# Side-chain substitutions in a nanobody against a Streptococcus suis DUF1642 protein

A tryptophan on a helix is the most distinctive residue of this site on the DUF1642 domain-containing protein of Streptococcus suis. Around it lie a phenylalanine, leucines on strands, and several polar and charged side chains. Nothing here is measured: the structures are computed, and every outcome is inferred from them.

Target sequence: AWLDGYEVEQEQLYTVEIPNNGGTLILACINHAIKLVDGNKHLPGKFTKESIEYAGFDWALKWAKPAEVE

Starting nanobody (VHH): QVQLQESGGGLVQAGGSLRLSCAASGRTISRAAMGWFRQAPGKEREFVAAINRNGGPLYDADSVKGRFAISRDNAKNTVYLQMNSLKPEDTAVYYCAAFESSSSSSSHDGYDYWGQGTQVTVSS

Predicted complex (target, then binder):
């Protein structure tokens, strides 16, 4: 039990899926980096908003959807 | 508001090269991610390449990998697409788009601003 006022903070994770001809483009973790890739070839990764922004995909947050933390 | 104008399209033989330009006016695009798209007759629009606000490439389609390069010159408020080793399959109208960083709750709009398009025709 946490009796000392300790608080565990969980950051919200997001998937990003952008409509494109013949399917979607998605953000995925490829070789330890967030990359925009074909959704037919990869499963969407789950990332914090901050990591998406740091990778240079803040413009894509309009397609972000909340994802469950496992 | 941003107004985008593409130029540099034309007719070129297979194996040739073209450099497309996208000049922005109305305000600076220095804080926007930029992209190039294309639409061939009878096909849906295809995402070709994207570039970060600081000049790092973010995306290029598998169909153009190793042949096309996106770049930008923020001082000239302009984005470029260098197209090399052109193929007849690259024939399309090419569009430039600007993506603003969004704090909006709306998730339905994909892109903020689009150019009018420039025709690229690659003959065999």
């Amino acid at each position: 039990a946490w009796l000392d006022g300790y608080e565990v903070e969980q950051e919200q994770l997001y998937t990003v899926e952008i409509p494109n001809n013949g399917g979607t483009l998605i953000l995925a973790c490829i070789n330890h980096a967030i990359k925009l890739v074909d959704g037919n070839k990869h499963l969407p990764g789950k990332f914090t908003k901050e990591s998406i922004e740091y990778a240079g995909f803040d413009w894509a947050l309009k397609w972000a959807k909340p994802a469950e933390v496992e | 508001q941003v107004q985008l104008q593409e130029s540099g399209g034309g007719l070129v033989q297979a194996g040739g090269s073209l450099r497309l330009s996208c000049a922005a006016s109305g305000r600076t695009i220095s804080r926007a991610a930029m992209g190039w798209f294309r639409q061939a007759p009878g096909k849906e629009r295809e995402f070709v390449a994207a570039i970060n606000r600081n000049g790092g490439p973010l995306y290029d389609a598998d169909s153009v990998k190793g042949r096309f390069a996106i770049s930008r010159d923020n001082a000239k408020n302009t984005v470029y697409l260098q197209m090399n080793s052109l193929k007849p399959e690259d024939t399309a109208v090419y569009y430039c788009a600007a993506f603003e960083s969004s704090s909006s709750s709306s998730s339905h709009d994909g892109y903020d601003y689009w150019g009018q398009g420039t025709q690229v025709t690659v003959s065999s």

Residues are numbered sequentially along each chain, not by an antibody scheme. In the starting complex, binder Ala33, Leu58 and Phe99 surround target Trp59, while binder Phe47 and Tyr59 rest on the target's strands. Binder Arg53, Asp62 and Asp112 form salt bridges with target Asp58, Lys41 and Lys62, respectively. Each variant is made from, and compared with, the best design so far, called the parent sequence.

## 1. Asp112Leu

Asp112, in the binder's CDR3, pairs with target Lys62. For the Asp112Leu variant, the predicted strength of binding shrinks, and the nanobody can no longer be placed reliably. Leucine cannot complement a lysine's charge, so this parent probably benefits from an acidic side chain here.

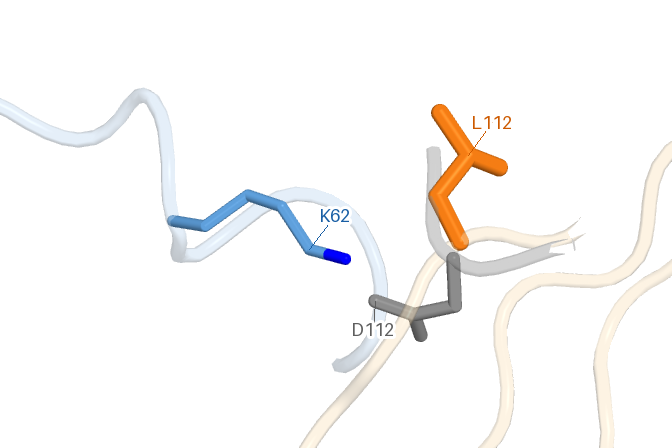
Asp112Leu beside target Lys62, with the old side chain in gray, the new one in orange and the target in blue. The close-ups each come from a single predicted structure, whose polar contacts are dashed; the text goes by what most predictions agree on, which may be fewer bonds.

## 2. Ser102Ala/His108Trp

Neither Ser102 nor His108 of CDR3 touches the target consistently. Once Ser102Ala/His108Trp is in the sequence, affinity is predicted to be higher, and this variant becomes the parent sequence. Trp108 lies against target Tyr14, Lys49, Leu61 and Ala64, whereas Ala102 makes no lasting contact. Burial of the large indole is a plausible explanation, although the two substitutions are not tested separately.

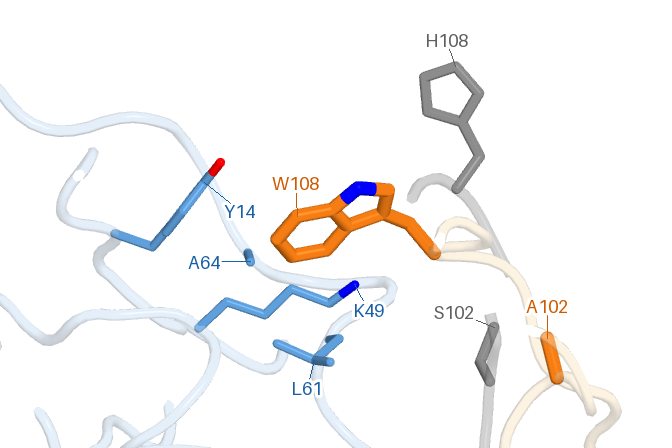
Ser102Ala/His108Trp with target Tyr14, Lys49, Leu61 and Ala64.

## 3. Ser101Leu

Ser101 of CDR3 hydrogen-bonds to target Asp58 and to the backbone of target Trp59. Modelled binding after Ser101Leu is about the same, and the parent keeps serine. Leucine rests against Asp58 without either hydrogen bond, so added packing may roughly offset the lost polar contacts.

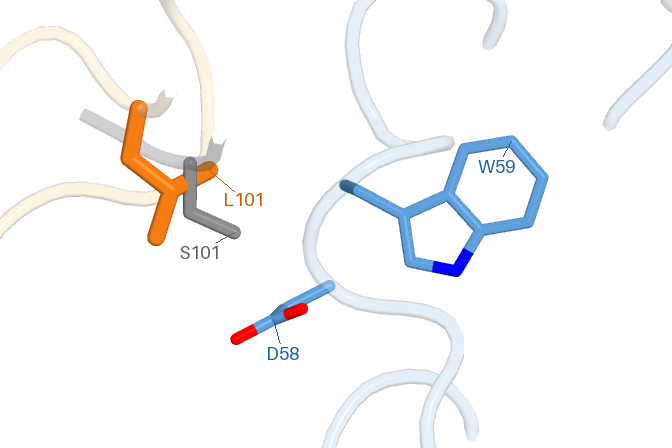
Ser101Leu with target Asp58 and Trp59.

## 4. Tyr59Leu

Binder Tyr59, in CDR2, covers target Leu25 and Leu36. According to the prediction, the Tyr59Leu variant binds the target worse than the parent sequence. No dependable binding geometry emerges. A broad aromatic ring probably spans the two leucines in a way that a shorter, branched side chain cannot.

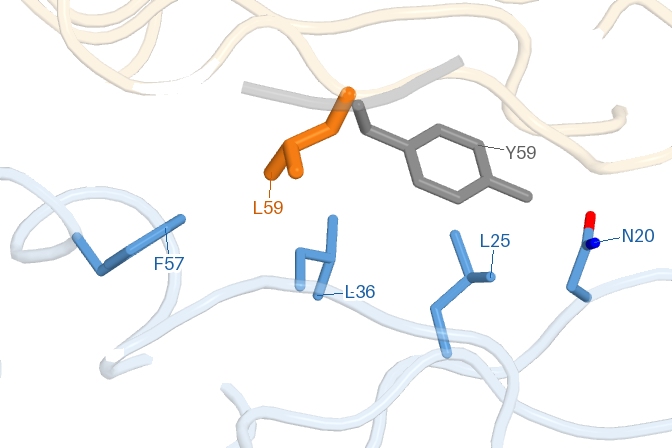
Tyr59Leu with target Asn20, Leu25, Leu36 and Phe57.

## 5. Arg53Ser

Arg53 of CDR2 forms a salt bridge with target Asp58. Arg53Ser seems to diminish predicted affinity, and the nanobody's placement becomes uncertain. Serine has neither the charge nor the reach of arginine, which likely leaves the aspartate without this partner.

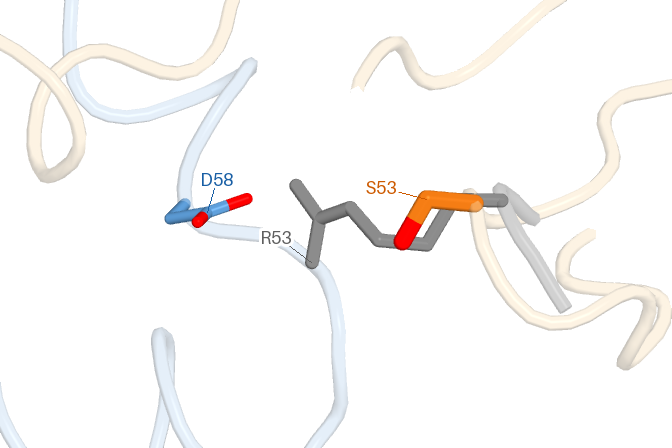
Arg53Ser with target Asp58.

## 6. Leu58Asn/Ser106Gln

Leu58 of CDR2 sits against target Phe57 and Trp59, while Ser106 of CDR3 only grazes target Lys49. For the Leu58Asn/Ser106Gln variant, the computed strength of binding shrinks, with no well-defined complex. A polar amide may be a poor replacement for leucine beside two aromatic rings, but a contribution from Gln106 cannot be excluded.

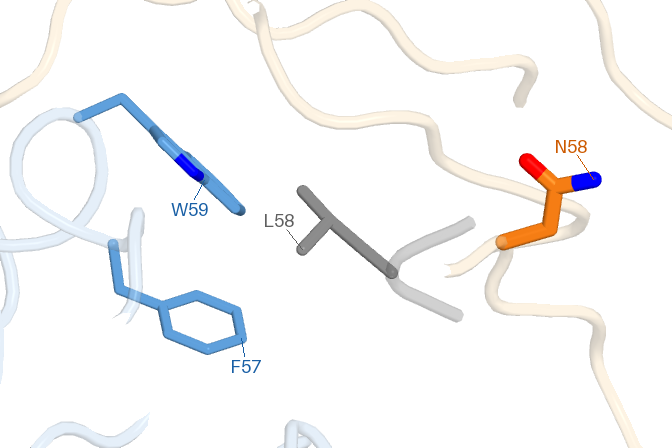
The Leu58Asn substitution with target Phe57 and Trp59.

## 7. Phe99Tyr

Phe99 of CDR3 contacts both Trp59 and Trp63 of the target. Once Phe99Tyr is in the sequence, affinity is expected to be lower. Tyrosine retains only the Trp59 contact. In the framework, binder Phe47 now reaches Trp59, but binder Arg45 loses its backbone hydrogen bond with target Asn21. The added hydroxyl may be too bulky or too polar for these hydrophobic surroundings.

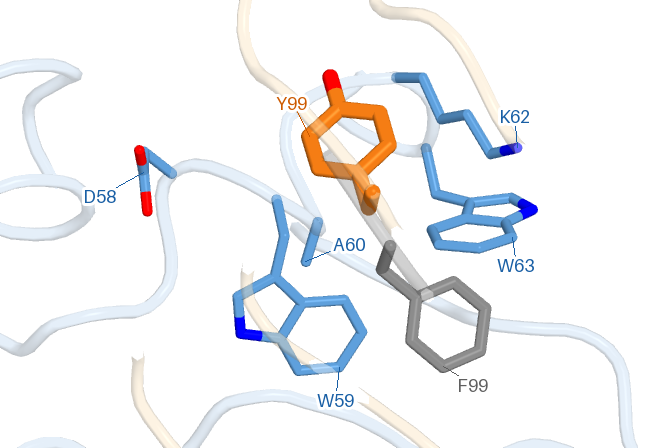
Phe99Tyr with target Asp58, Trp59, Ala60, Lys62 and Trp63.

## 8. Leu58Tyr

Binder Leu58 presents a compact aliphatic surface to target Phe57 and Trp59. Predicted binding after Leu58Tyr is far weaker, and the variant finds no convincing position on the target. The space beside these rings probably cannot accommodate a long, rigid side chain with a polar tip.

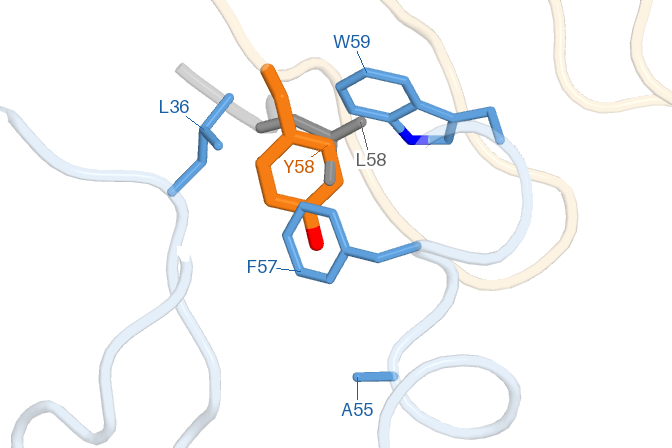
Leu58Tyr with target Leu36, Ala55, Phe57 and Trp59.

## 9. Phe99Leu

The parent sequence still carries Phe99 against target Trp59 and Trp63. According to the prediction, the Phe99Leu variant binds the target better than the parent, and it is carried forward. Leu99 touches Trp59 alone, and the nanobody shifts. Binder Phe47 gains contact with Trp59 as binder Ala33 and Leu58 lose it, and binder Trp108 leaves target Tyr14. A smaller, fully nonpolar side chain may let the surfaces settle together more comfortably, although the contacts alone do not explain the gain.

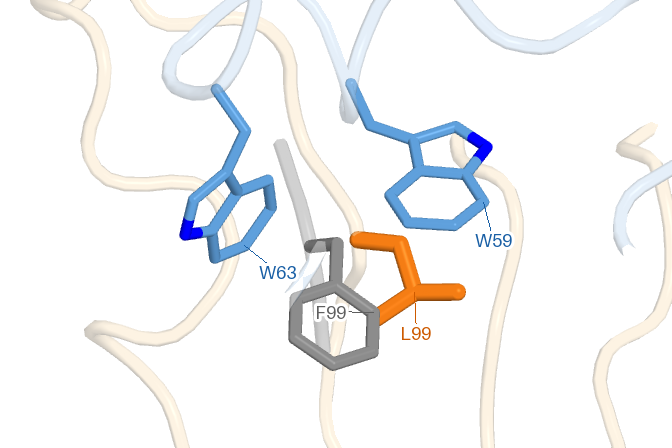
Phe99Leu with target Trp59 and Trp63.

## 10. Leu99Trp

Binder Leu99 now rests on target Trp59. Leu99Trp seems to diminish computed affinity sharply, so leucine stays. The indole contacts target Trp59 and Trp63, binder Ala33 and Leu58 return to Trp59, and binder Asp112 regains its salt bridge with target Lys62. Binder Asp62 also escapes the like charge of target Asp38. These apparently favorable changes do not account for the result. One possibility is that so large a ring fits only with strain.

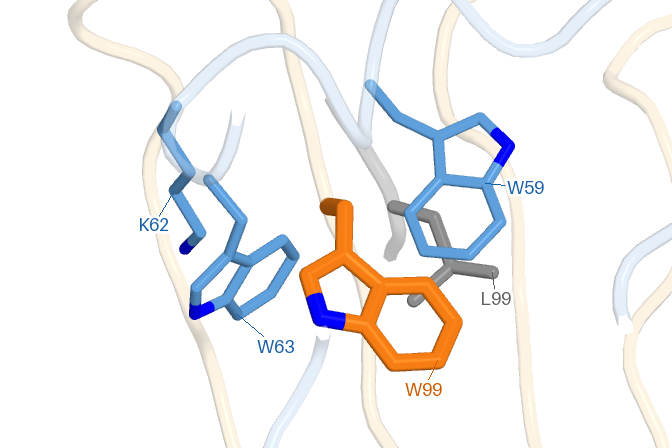
Leu99Trp with target Trp59, Lys62 and Trp63.

## 11. Leu58Asp/Tyr111Glu

In the current parent, Leu58 lies against target Gly56 and Phe57, and Tyr111 of CDR3 against target Trp63. For the Leu58Asp/Tyr111Glu variant, the predicted strength of binding shrinks greatly. Asp58 of the binder still touches Phe57, but Glu111 has no stable partner. The nanobody moves, bringing its Trp108 onto Trp63 and breaking the hydrogen bond from its Glu44 to the backbone of target Gly22. Carboxylates are costly to desolvate against aromatic surfaces, and either substitution or both could be responsible.

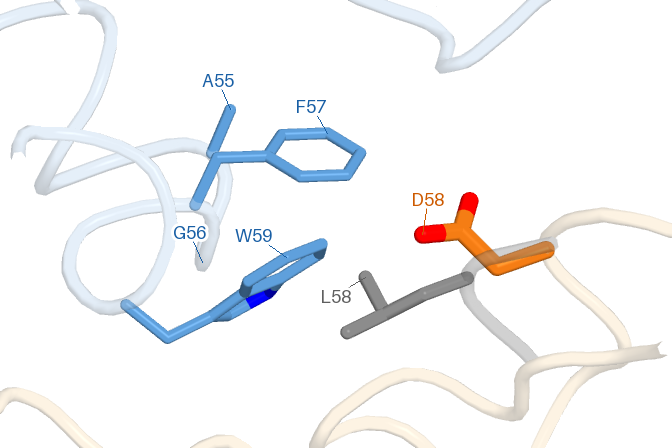
The Leu58Asp substitution with target Ala55, Gly56, Phe57 and Trp59.

## 12. Leu58Arg

Here a positive charge replaces binder Leu58, next to target Gly56 and Phe57. Once Leu58Arg is in the sequence, affinity is predicted to be much lower, and the complex is poorly defined. Together with the asparagine, tyrosine and aspartate variants, this suggests that the position needs both moderate size and nonpolar character.

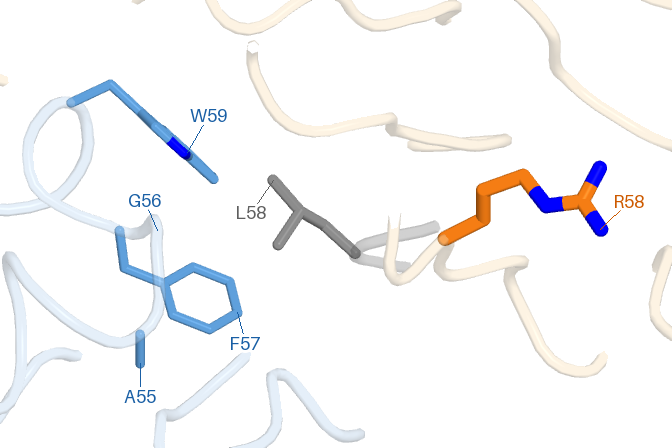
Leu58Arg with target Ala55, Gly56, Phe57 and Trp59.

## 13. Gly56Asp

The binder's own Gly56, in CDR2, has no persistent contact with the target. Computed binding after Gly56Asp is far weaker, and no reliable arrangement is found. Contacts offer no explanation, but glycine permits backbone angles that other residues disfavor, and the loop may depend on them.

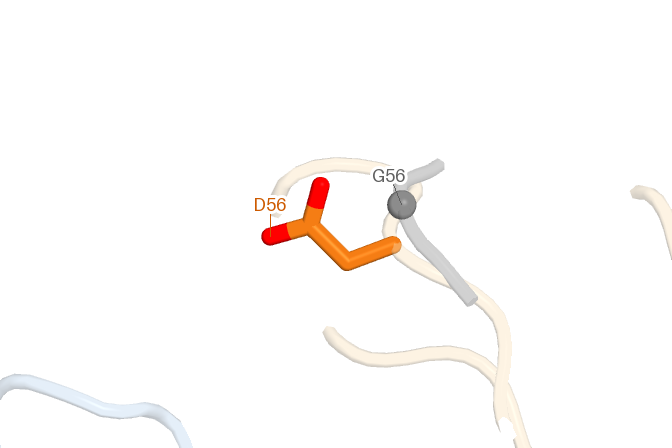
Gly56Asp, with no target residue near enough to be drawn.

## 14. Glu100Met

Glu100 of CDR3 makes only glancing contact with target Trp59. According to the prediction, the Glu100Met variant binds the target better than the parent sequence, which it replaces. Met100 forms a hydrogen bond through its backbone to target Lys62. Because that bond does not involve the methionine side chain, the benefit is probably indirect, arising from a better-seated loop or from removal of a charge near the tryptophan.

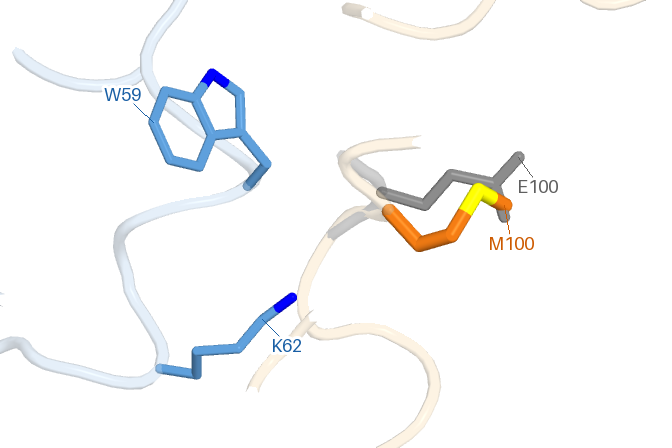
Glu100Met with target Trp59 and Lys62.

## 15. Tyr59Leu

Binder Tyr59 still covers target Leu25 and Leu36, now in a parent carrying Leu99 and Met100. Tyr59Leu seems to diminish modelled affinity severely, again leaving the binding geometry unresolved. A loss in two different backgrounds supports the inference that hydrophobicity alone cannot replace the tyrosine ring.

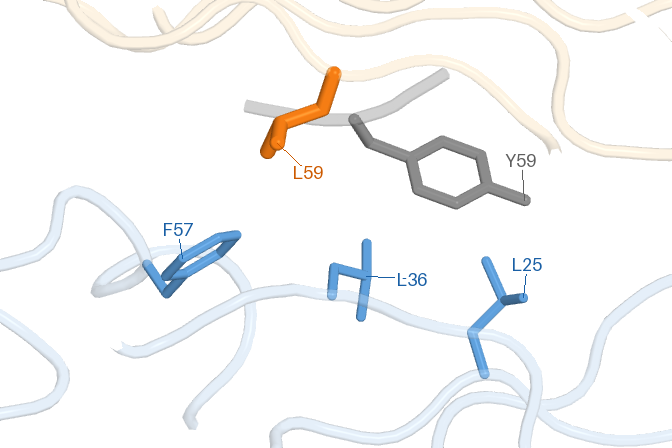
Tyr59Leu with target Leu25, Leu36 and Phe57.

## 16. Ser107Pro

Ser107 of CDR3 has no regular partner on the target. For the Ser107Pro variant, the expected strength of binding shrinks. Proline likewise makes no lasting contact, but binder Tyr111 leaves target Trp63 while binder Asp112 pairs with target Lys62. The constrained backbone may reshape the loop, exchanging aromatic packing for a less valuable salt bridge.

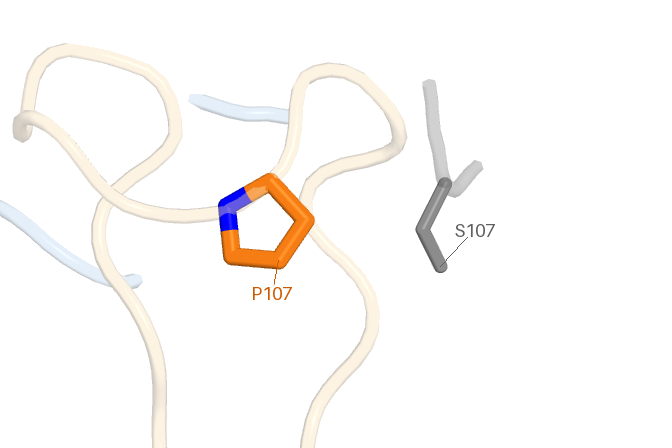
Ser107Pro, with no target residue within drawing range.

## 17. Gly110Pro

Gly110 of CDR3 hydrogen-bonds through its backbone to target Lys62. Once Gly110Pro is in the sequence, computed affinity is lower. Proline keeps that bond and adds contact with target Trp63, so the contacts leave the loss unexplained. Restricting the backbone may cost more than the new packing returns.

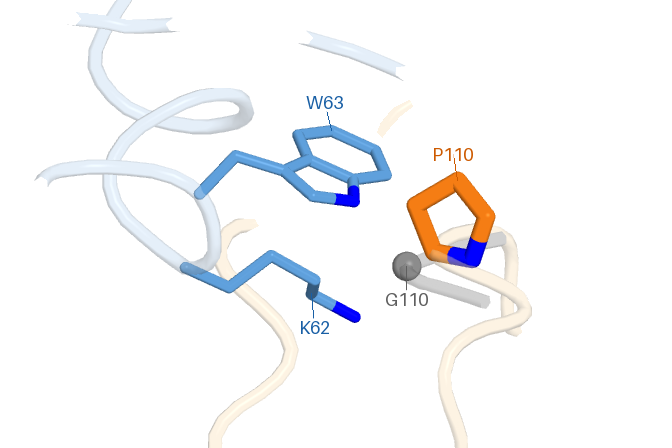
Gly110Pro with target Lys62 and Trp63.

## 18. Leu99Gln

Binder Leu99 makes a nonpolar contact with target Trp59. Predicted binding after Leu99Gln is far weaker, and the nanobody has no settled position. Glutamine is close to leucine in size, which points to its polar amide as the likely liability beside the indole.

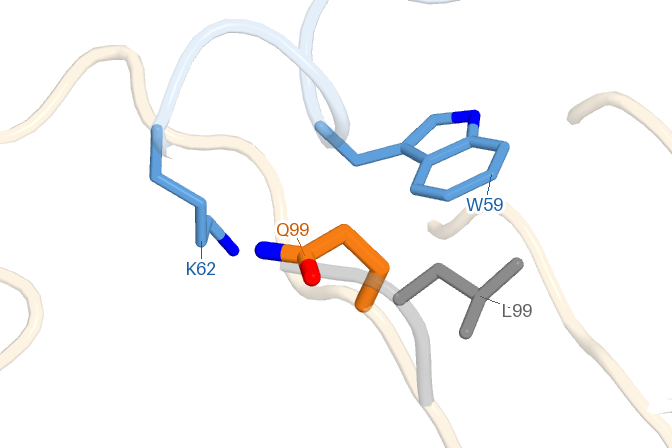
Leu99Gln with target Trp59 and Lys62.

## The resulting design and the preferences of the site

The best design is variant 14, which carries Phe99Leu/Glu100Met/Ser102Ala/His108Trp. It is predicted to bind far better than the starting nanobody, although confidence in its modelled interface is only moderate.

Final sequence: QVQLQESGGGLVQAGGSLRLSCAASGRTISRAAMGWFRQAPGKEREFVAAINRNGGPLYDADSVKGRFAISRDNAKNTVYLQMNSLKPEDTAVYYCAALMSASSSSSWDGYDYWGQGTQVTVSS

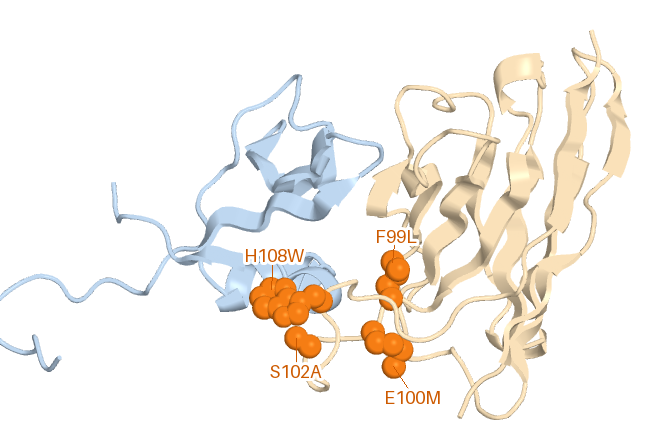
The whole final complex, with the target in pale blue, the binder in pale orange and the side chains that differ from the start as orange spheres.

The predictions favor a binder that covers the target's aromatic residues and leucines with closely fitted hydrophobic side chains. This means leucine at binder position 99 against target Trp59, leucine at 58 against target Gly56 and Phe57, and tyrosine at 59 across target Leu25 and Leu36. Binder Phe47 and Tyr111 extend this surface, both touching Trp59 and reaching target Leu25 and Trp63, respectively. Around it, framework residues 44 to 47 engage target Asn20 to Gly22, the backbones of binder Met100 and Gly110 hold target Lys62, and binder Asp62 pairs with target Lys41.

The predictions also favor methionine over glutamate at binder position 100, the Ala102/Trp108 pair, and retention of Arg53 and Asp112, although the earlier contacts of Trp108, Arg53 and Asp112 are not steady features of the final interface. They disfavor polar or larger side chains at binder positions 58 and 99, charge at 58, leucine at 59, aspartate in place of Gly56, and proline at 107 or 110. At this site, suitable size and polarity appear to matter more to predicted binding than additional contacts do.